Reshaping a nanobody against a DinB-like protein

The surface this nanobody covered in the models was made mostly of helices and neighbouring loops, with a mix of aromatic, polar and charged side chains. It belonged to our target, a DinB-like domain-containing protein from Actinomycetota.

Target sequence: MSEQLDLFDRHTNEFLDALALIPDIKRKISIGGEWSAAFIVHHTADVEVQFAARYLLLLGAENPPLIFFDENLYPDRLDYAGRTLSKSLAAIVGIRTMMSETLGKLQSADWDRTMTHGDGKTATLSRLVEKADGHIVSHTEQLRSLAALL

Starting nanobody: QVQLQESGGGLVQAGGSLRVSCAASGRTFFINSFAWFRQAPGKEREFLAAMTDSGNEKYGDSVRGRFTISRDYAKNSVDLQLDGLRPEDTAVYYCAAQKRPKLSSDPEDYDYWGQGTQVTVSS

Predicted starting complex, target first:
């Protein structure tokens, strides 16, 4: 799992670097109805909060239930348009750096710990971390593509 | 443009398994959810499964526990594992995608569609 955590840390930095390609005054620009950079940052922050909560629940309980969240509702209900971009960015960095340290101290058996979907299927800690990491990688690519259009 | 191409369909005996795959090409970095539907002749499209960019999953009632949606980030594909297949599962299987990270069973929420792959389950 140390290779996965090295990638995890690098992917956090790559997200920051991708955002830095977009000047501050352009971060609310939407092209073709697509998400703006600010929207991407807010969305990523809220998903990171949700995944961190999953890791902690899984590590603190035996096979706990996976709690669903509907990220599609967040932009309106949490007012992404009025939200401060720097605060969402601070949350991403704070959560991922805290989780990188926490996960780096785990033993091999901890990575196989599970939580259960409502349909009875299980997810391991390893798989949940992989999903969260794939998610920020996708949004890093999204930021890079947006930067190339601005 | 986004193009979706399904593969992996075929003929399989009842009780068997099959994996169908959806490869996305073009401007795919703006796609934030995928879904699988199927359609048998003379029937409406039936929702099978959806997955958002965060990995949240939803399944149709008829396939719950038998079908599994997954994403392969290395291959940039979204797969549907079909287990415990029955003759009633015979249909064309369609991949769909949309820009919102929405778990939707409504085909009208999806902007992009593949051409489908035939799955045939013999008795």
């Amino acid at each position: 799992m140390s290779e996965q955590l090295d990638l995890f840390d690098r992917h956090t930095n790559e997200f920051l670097d991708a955002l830095a390609l977009i000047p501050d005054i352009k971060r609310k620009i939407s092209i073709g109805g697509e998400w703006s950079a600010a929207f991407i940052v807010h969305h990523t922050a809220d998903v990171e909060v949700q995944f961190a909560a999953r890791y902690l629940l899984l590590l603190g309980a035996e096979n706990p239930p996976l709690i669903f969240f509907d990220e599609n509702l967040y932009p309106d209900r949490l007012d992404y348009a009025g939200r401060t971009l720097s605060k969402s960015l601070a949350a991403i960095v704070g959560i991922r750096t805290m989780m990188s340290e926490t996960l780096g101290k785990l033993q091999s058996a901890d990575w196989d710990r599970t939580m259960t979907h409502g349909d009875g299927k299980t997810a391991t800690l390893s798989r949940l971390v992989e999903k969260a990491d794939g998610h920020i990688v996708s949004h890093t690519e999204q930021l890079r593509s947006l930067a190339a259009l601005l | 443009q986004v193009q979706l191409q399904e593969s992996g369909g075929g003929l399989v005996q009842a009780g068997g398994s099959l994996r169908v795959s959806c490869a996305a090409s073009g401007r795919t970095f703006f796609i934030n959810s995928f879904a699988w539907f199927r359609q048998a002749p003379g029937k409406e499209r039936e929702f099978l499964a959806a997955m958002t960019d965060s990995g949240n999953e939803k399944y149709g009632d008829s396939v719950r526990g038998r079908f599994t949606i997954s994403r392969d980030y290395a291959k940039n594909s979204v797969d549907l594992q079909l287990d415990g297949l029955r003759p009633e599962d015979t249909a064309v299987y369609y991949c769909a995608a949309q820009k919102r990270p929405k778990l939707s069973s409504d085909p009208e929420d999806y902007d992009y569609w593949g051409q489908g792959t035939q799955v045939t389950v013999s008795s």

All the structures and binding effects here were computed, so however plausible they seem, none is a measurement. Residues are numbered sequentially along each chain, not by an antibody scheme. Every swap was made in the nanobody, and each variant was compared with the running best, initially the starting design.

We begin with F29S+F30R+D53G, which was predicted to strengthen binding. In CDR1, F29 had rested against the target's S145, and serine hydrogen-bonded to it instead. R30 formed a salt bridge with the target's E34, although the bridge from the nanobody's K99 to that glutamate disappeared. In CDR2, D53 had hydrogen-bonded to the target's H43, H135 and H139, but sat close to its negatively charged E71. Glycine gave up those bonds and removed the likely repulsion. No swap could take sole credit, and all three entered the running best.

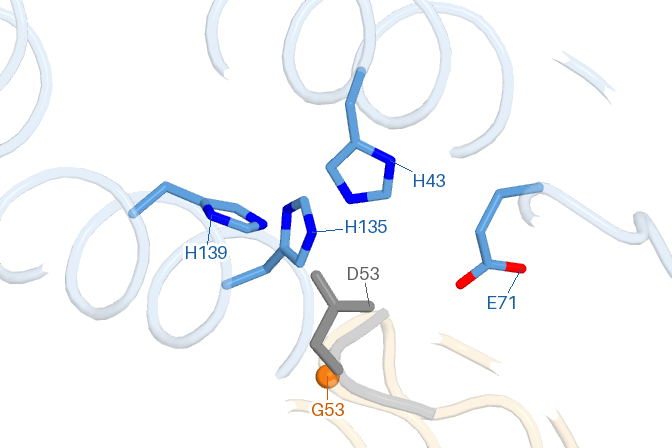
D53G near the target's H43, E71, H135 and H139, with the old side chain gray, the new one orange and target residues blue. Each close-up shows one of several predicted models, with close polar atoms joined by dashes; the text goes by what most predictions agree on, which may be fewer bonds.

R100S, in CDR3, left predicted affinity essentially unchanged. Arginine and serine both merely grazed the target's N72, so there seemed little to lose or gain. The running best kept its arginine.

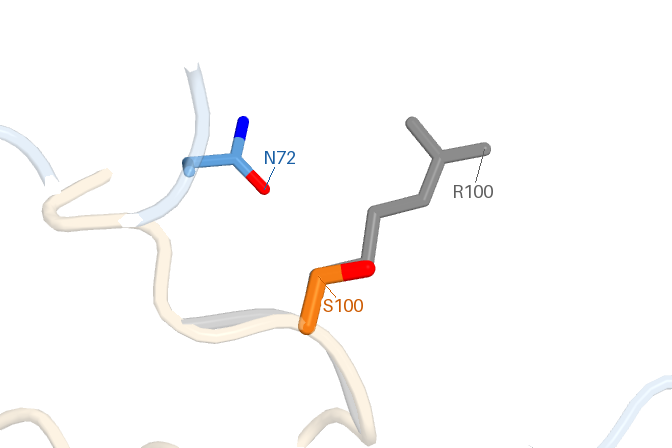
R100S beside the target's N72.

With R27K+S29A+Y59N, predicted affinity fell sharply. R27 had brushed the target's L149, S29 had bonded to its S145, and Y59 had leaned on its K121. Alanine has no hydroxyl and asparagine no aromatic ring, so either loss might have mattered. The variant could not be placed reliably on the target, and the cause stayed open.

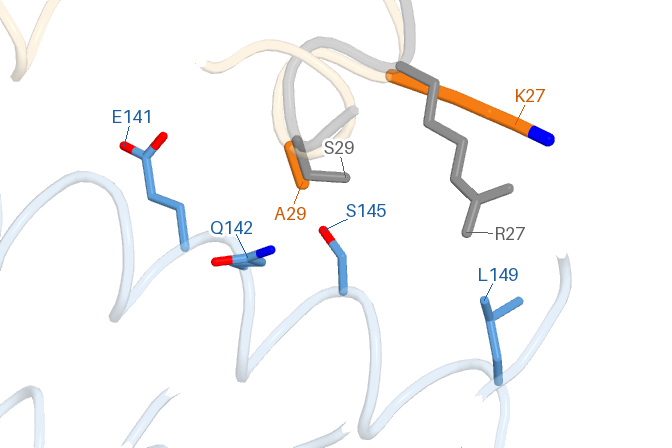
S29A and R27K with the target's E141, Q142, S145 and L149.

R30F+G53L+P107A came out about level by the score. Phenylalanine traded the salt bridge for packing along the target's E34, Q142 and S145. L53 only skimmed the target's H135, S138 and H139, and position 107 had no lasting contact in either form. Extra packing appeared elsewhere too, but brought no net benefit, and the swaps were dropped.

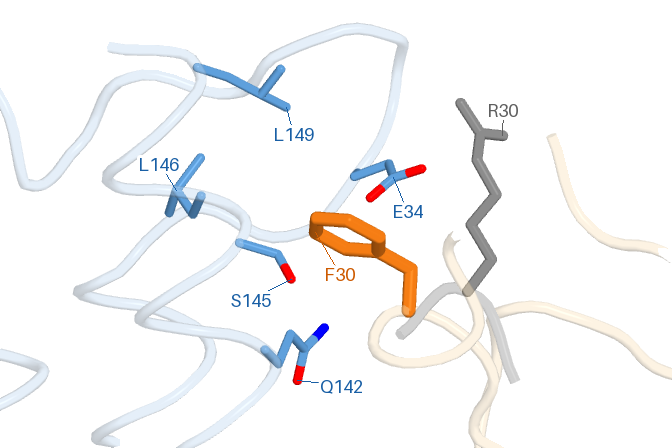
R30F among the target's E34, Q142, S145, L146 and L149.

R30L by itself was predicted to boost binding. Leucine still lay against the target's E34, now without a salt bridge. The contacts alone did not explain the gain. Perhaps an exposed charge pair was worth little in competition with water, while a nonpolar side chain could cover the glutamate's carbon stem. This became the running best.

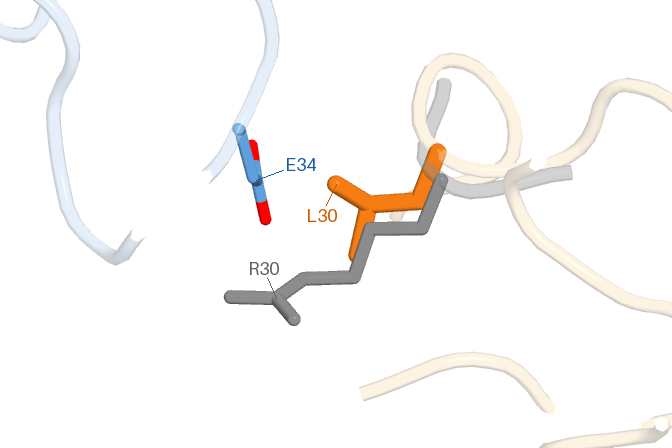
R30L next to the target's E34.

L30F made no appreciable difference to the modelled interaction. The ring reached beyond the target's E34 to Q142 and S145, and the nanobody's R64 picked up a contact with the target's D119. Evidently either hydrophobic side chain could serve here, and touching more residues was no advantage in itself. Leucine stayed.

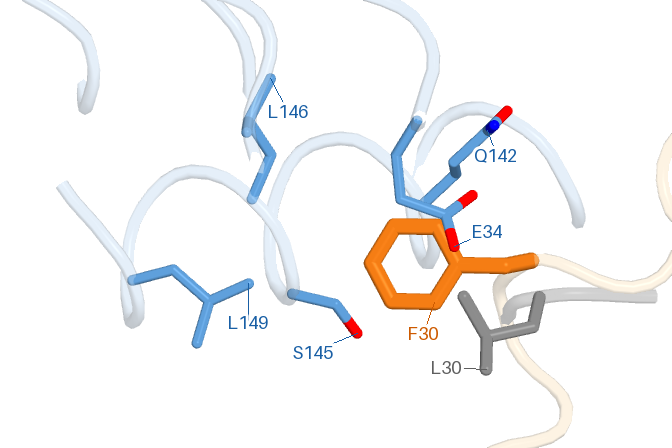
L30F with the target's E34, Q142, S145, L146 and L149.

S29F was predicted to weaken binding greatly. Restoring the original phenylalanine replaced the hydrogen bond to the target's S145 with simple packing. Because this swap stood alone, it showed that serine was much preferred in this design, probably because a small polar group fitted that stretch of helix better than a bulky ring.

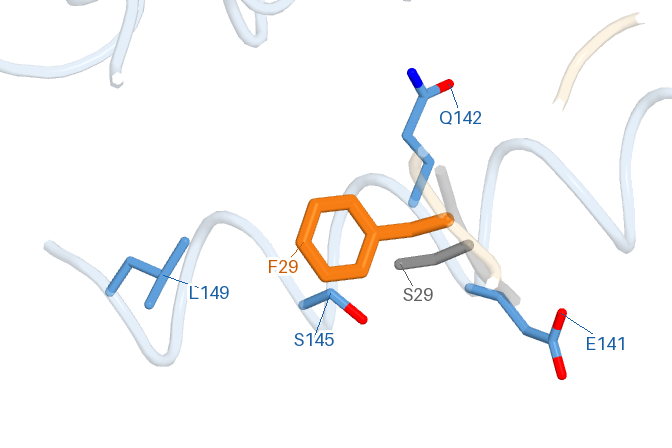
S29F facing the target's E141, Q142, S145 and L149.

For S54D, the modelled interaction got much weaker. This CDR2 serine had nestled against the target's V47, F69 and H135 while hydrogen-bonding to its E71. No dependable bound structure emerged, but aspartate would presumably have pushed a negative charge into a partly hydrophobic pocket, right beside another carboxylate.

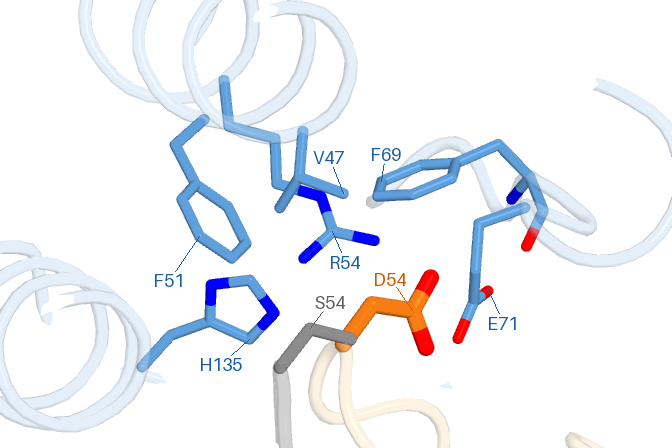
S54D amid the target's V47, F51, R54, F69, E71 and H135.

S29E+F34M+E108D was inferior by the score. Glutamate kept a hydrogen bond to the target's S145 and spread across its E141 and Q142, while nanobody positions 34 and 108 had no persistent target contact before or after. A longer, acidic side chain near E141 may have been unwelcome, though the other swaps could have acted through the nanobody's own structure.

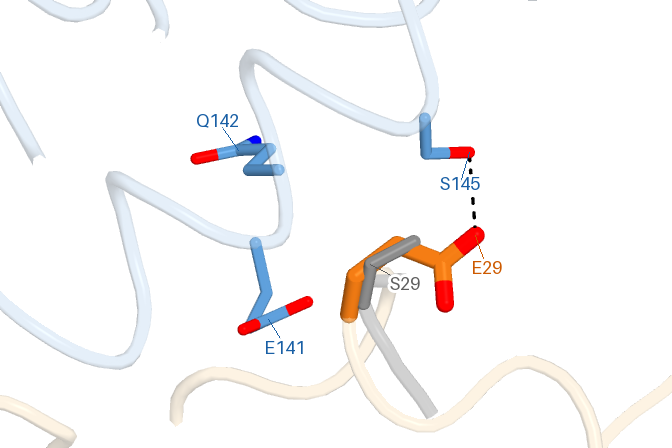
S29E alongside the target's E141, Q142 and S145.

P101S was predicted to diminish binding severely, and left the position of the nanobody uncertain. The CDR3 proline had packed among the target's W35, H43, E71 and N72. Proline offers a compact nonpolar ring and restrains the backbone, and serine probably gave up both advantages.

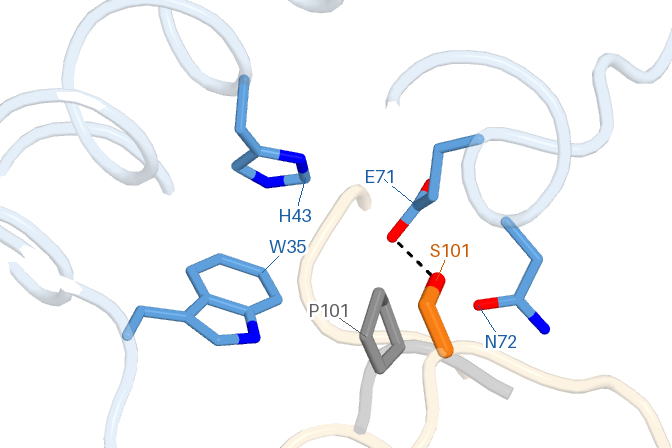
P101S surrounded by the target's W35, H43, E71 and N72.

Predicted affinity fell steeply with L103H. Leucine, also in CDR3, had lain against the target's F68, a natural hydrophobic pairing. The variant yielded no trustworthy complex, so I can only infer that a flat, more polar histidine was a poor substitute against that ring.

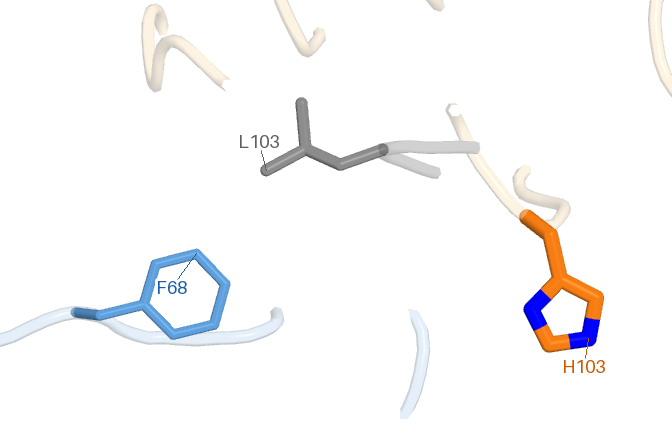
L103H near the target's F68, with the variant overlaid on the earlier design's pose.

S54N+N56I proved far inferior by the score, with no clear binding mode. Both original residues had hydrogen-bonded to the target's E71, and N56 had also touched its F68 and bonded to the backbone of its F69. Isoleucine's side chain cannot make such bonds, and asparagine may have crowded the space that serine had filled. The two effects could not be separated.

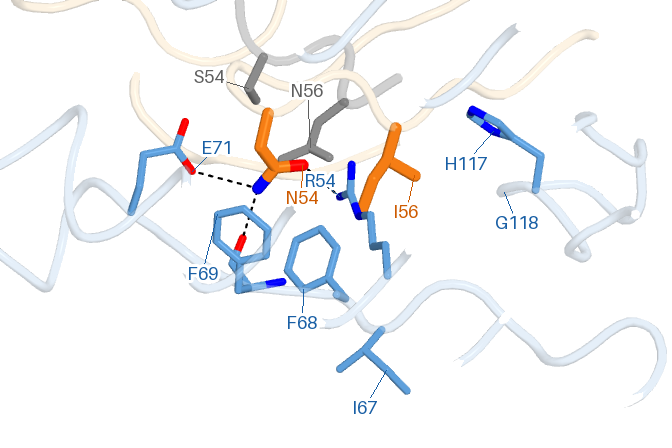
S54N and N56I with the target's R54, I67, F68, F69, E71, H117 and G118.

P101H was predicted to weaken binding drastically, and the model could not settle on a placement. Histidine has a ring, but it is larger and more polar than proline and does not lock the backbone. Together with the serine result, this suggested that the niche by the target's W35 and H43 called for proline's particular shape or stiffness.

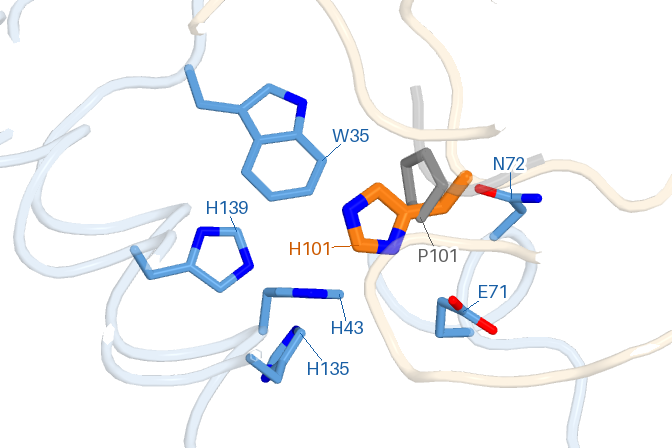
P101H among the target's W35, H43, E71, N72, H135 and H139.

The modelled interaction got weaker with S29T+S54A+L103V. Threonine packed against the target's E141, Q142 and S145 but lacked serine's hydrogen bond. Alanine remained against the target's V47 and F69 while losing the bond to E71, and the shorter valine scarcely reached its F68. Each swap looked conservative, yet each surrendered an interaction, and any could have contributed.

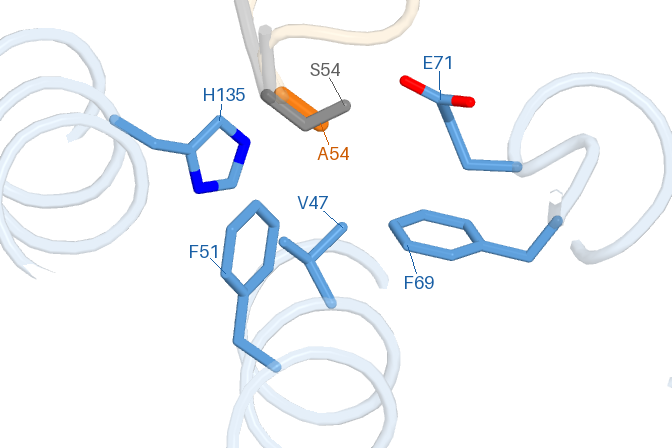
S54A with the target's V47, F51, F69, E71 and H135.

L30D made predicted affinity fall a long way. Where leucine had packed against the target's E34, aspartate set one negative charge near another. Repulsion, along with the lost nonpolar contact, was the likely reason, since leucine, phenylalanine and arginine had all been accommodated here.

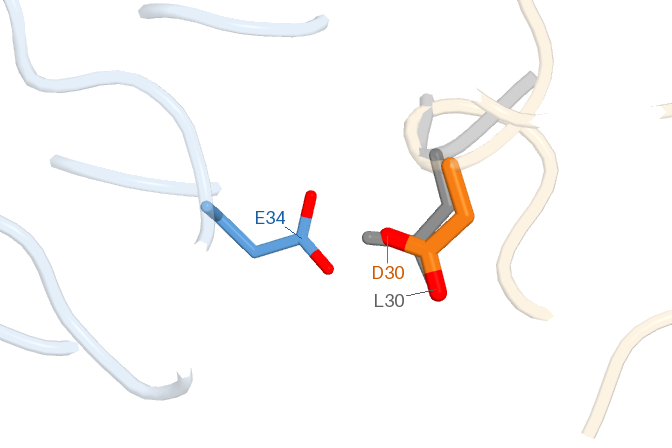
L30D beside the target's E34.

T28P+R100S was superior by the score and became the running best. Neither threonine nor proline at 28 held a steady target contact, and position 100 still only grazed the target's N72. Elsewhere, the nanobody's Y59 gained a hydrogen bond to the target's K121, and its framework Y73 packed against the target's H135. R100S had been neutral earlier, which hinted that proline helped by shaping CDR1. However, the background had since changed, and T28P was never tested alone.

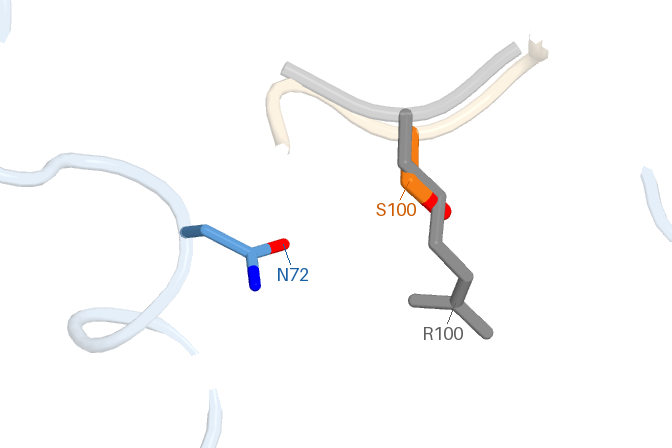
R100S close to the target's N72.

That variant was the best overall, carrying T28P+F29S+F30L+D53G+R100S relative to the start. Its predicted affinity was far higher than the starting design's, although the modelled interface carried only moderate confidence.

Final nanobody: QVQLQESGGGLVQAGGSLRVSCAASGRPSLINSFAWFRQAPGKEREFLAAMTGSGNEKYGDSVRGRFTISRDYAKNSVDLQLDGLRPEDTAVYYCAAQKSPKLSSDPEDYDYWGQGTQVTVSS

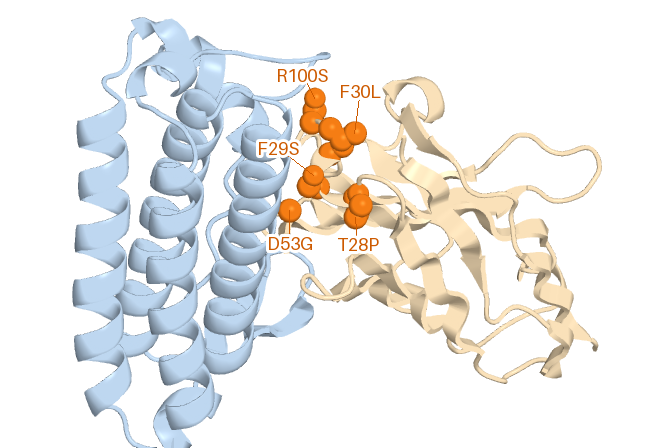
The whole final complex, with the target pale blue, the nanobody pale orange and side chains that differ from the start as orange spheres.

So what did this target want? The predictions favored small polar side chains in CDR2, where T52, S54 and N56 hydrogen-bonded to the target's E71, with glycine accepted at neighbouring position 53. In CDR3, they favored proline at 101 against the target's W35 and H43, and leucine at 103 against its F68. In CDR1, they favored serine at 29 bonding to the target's S145, and leucine or phenylalanine at 30 against its E34, possibly helped by proline at 28. Further contacts in the final model, never tested singly, linked the nanobody's R27 to the target's E34 and S145, its E57 to the target's K121 and K131, and its Y59 to that same K121.

The predictions argued against acidic side chains facing the target's E34 or E71, a bulky ring at nanobody position 29, and serine or histidine in place of P101. Histidine at 103 fared badly too. Above all, they favored side chains of the right size and polarity over those that simply touched more of the target.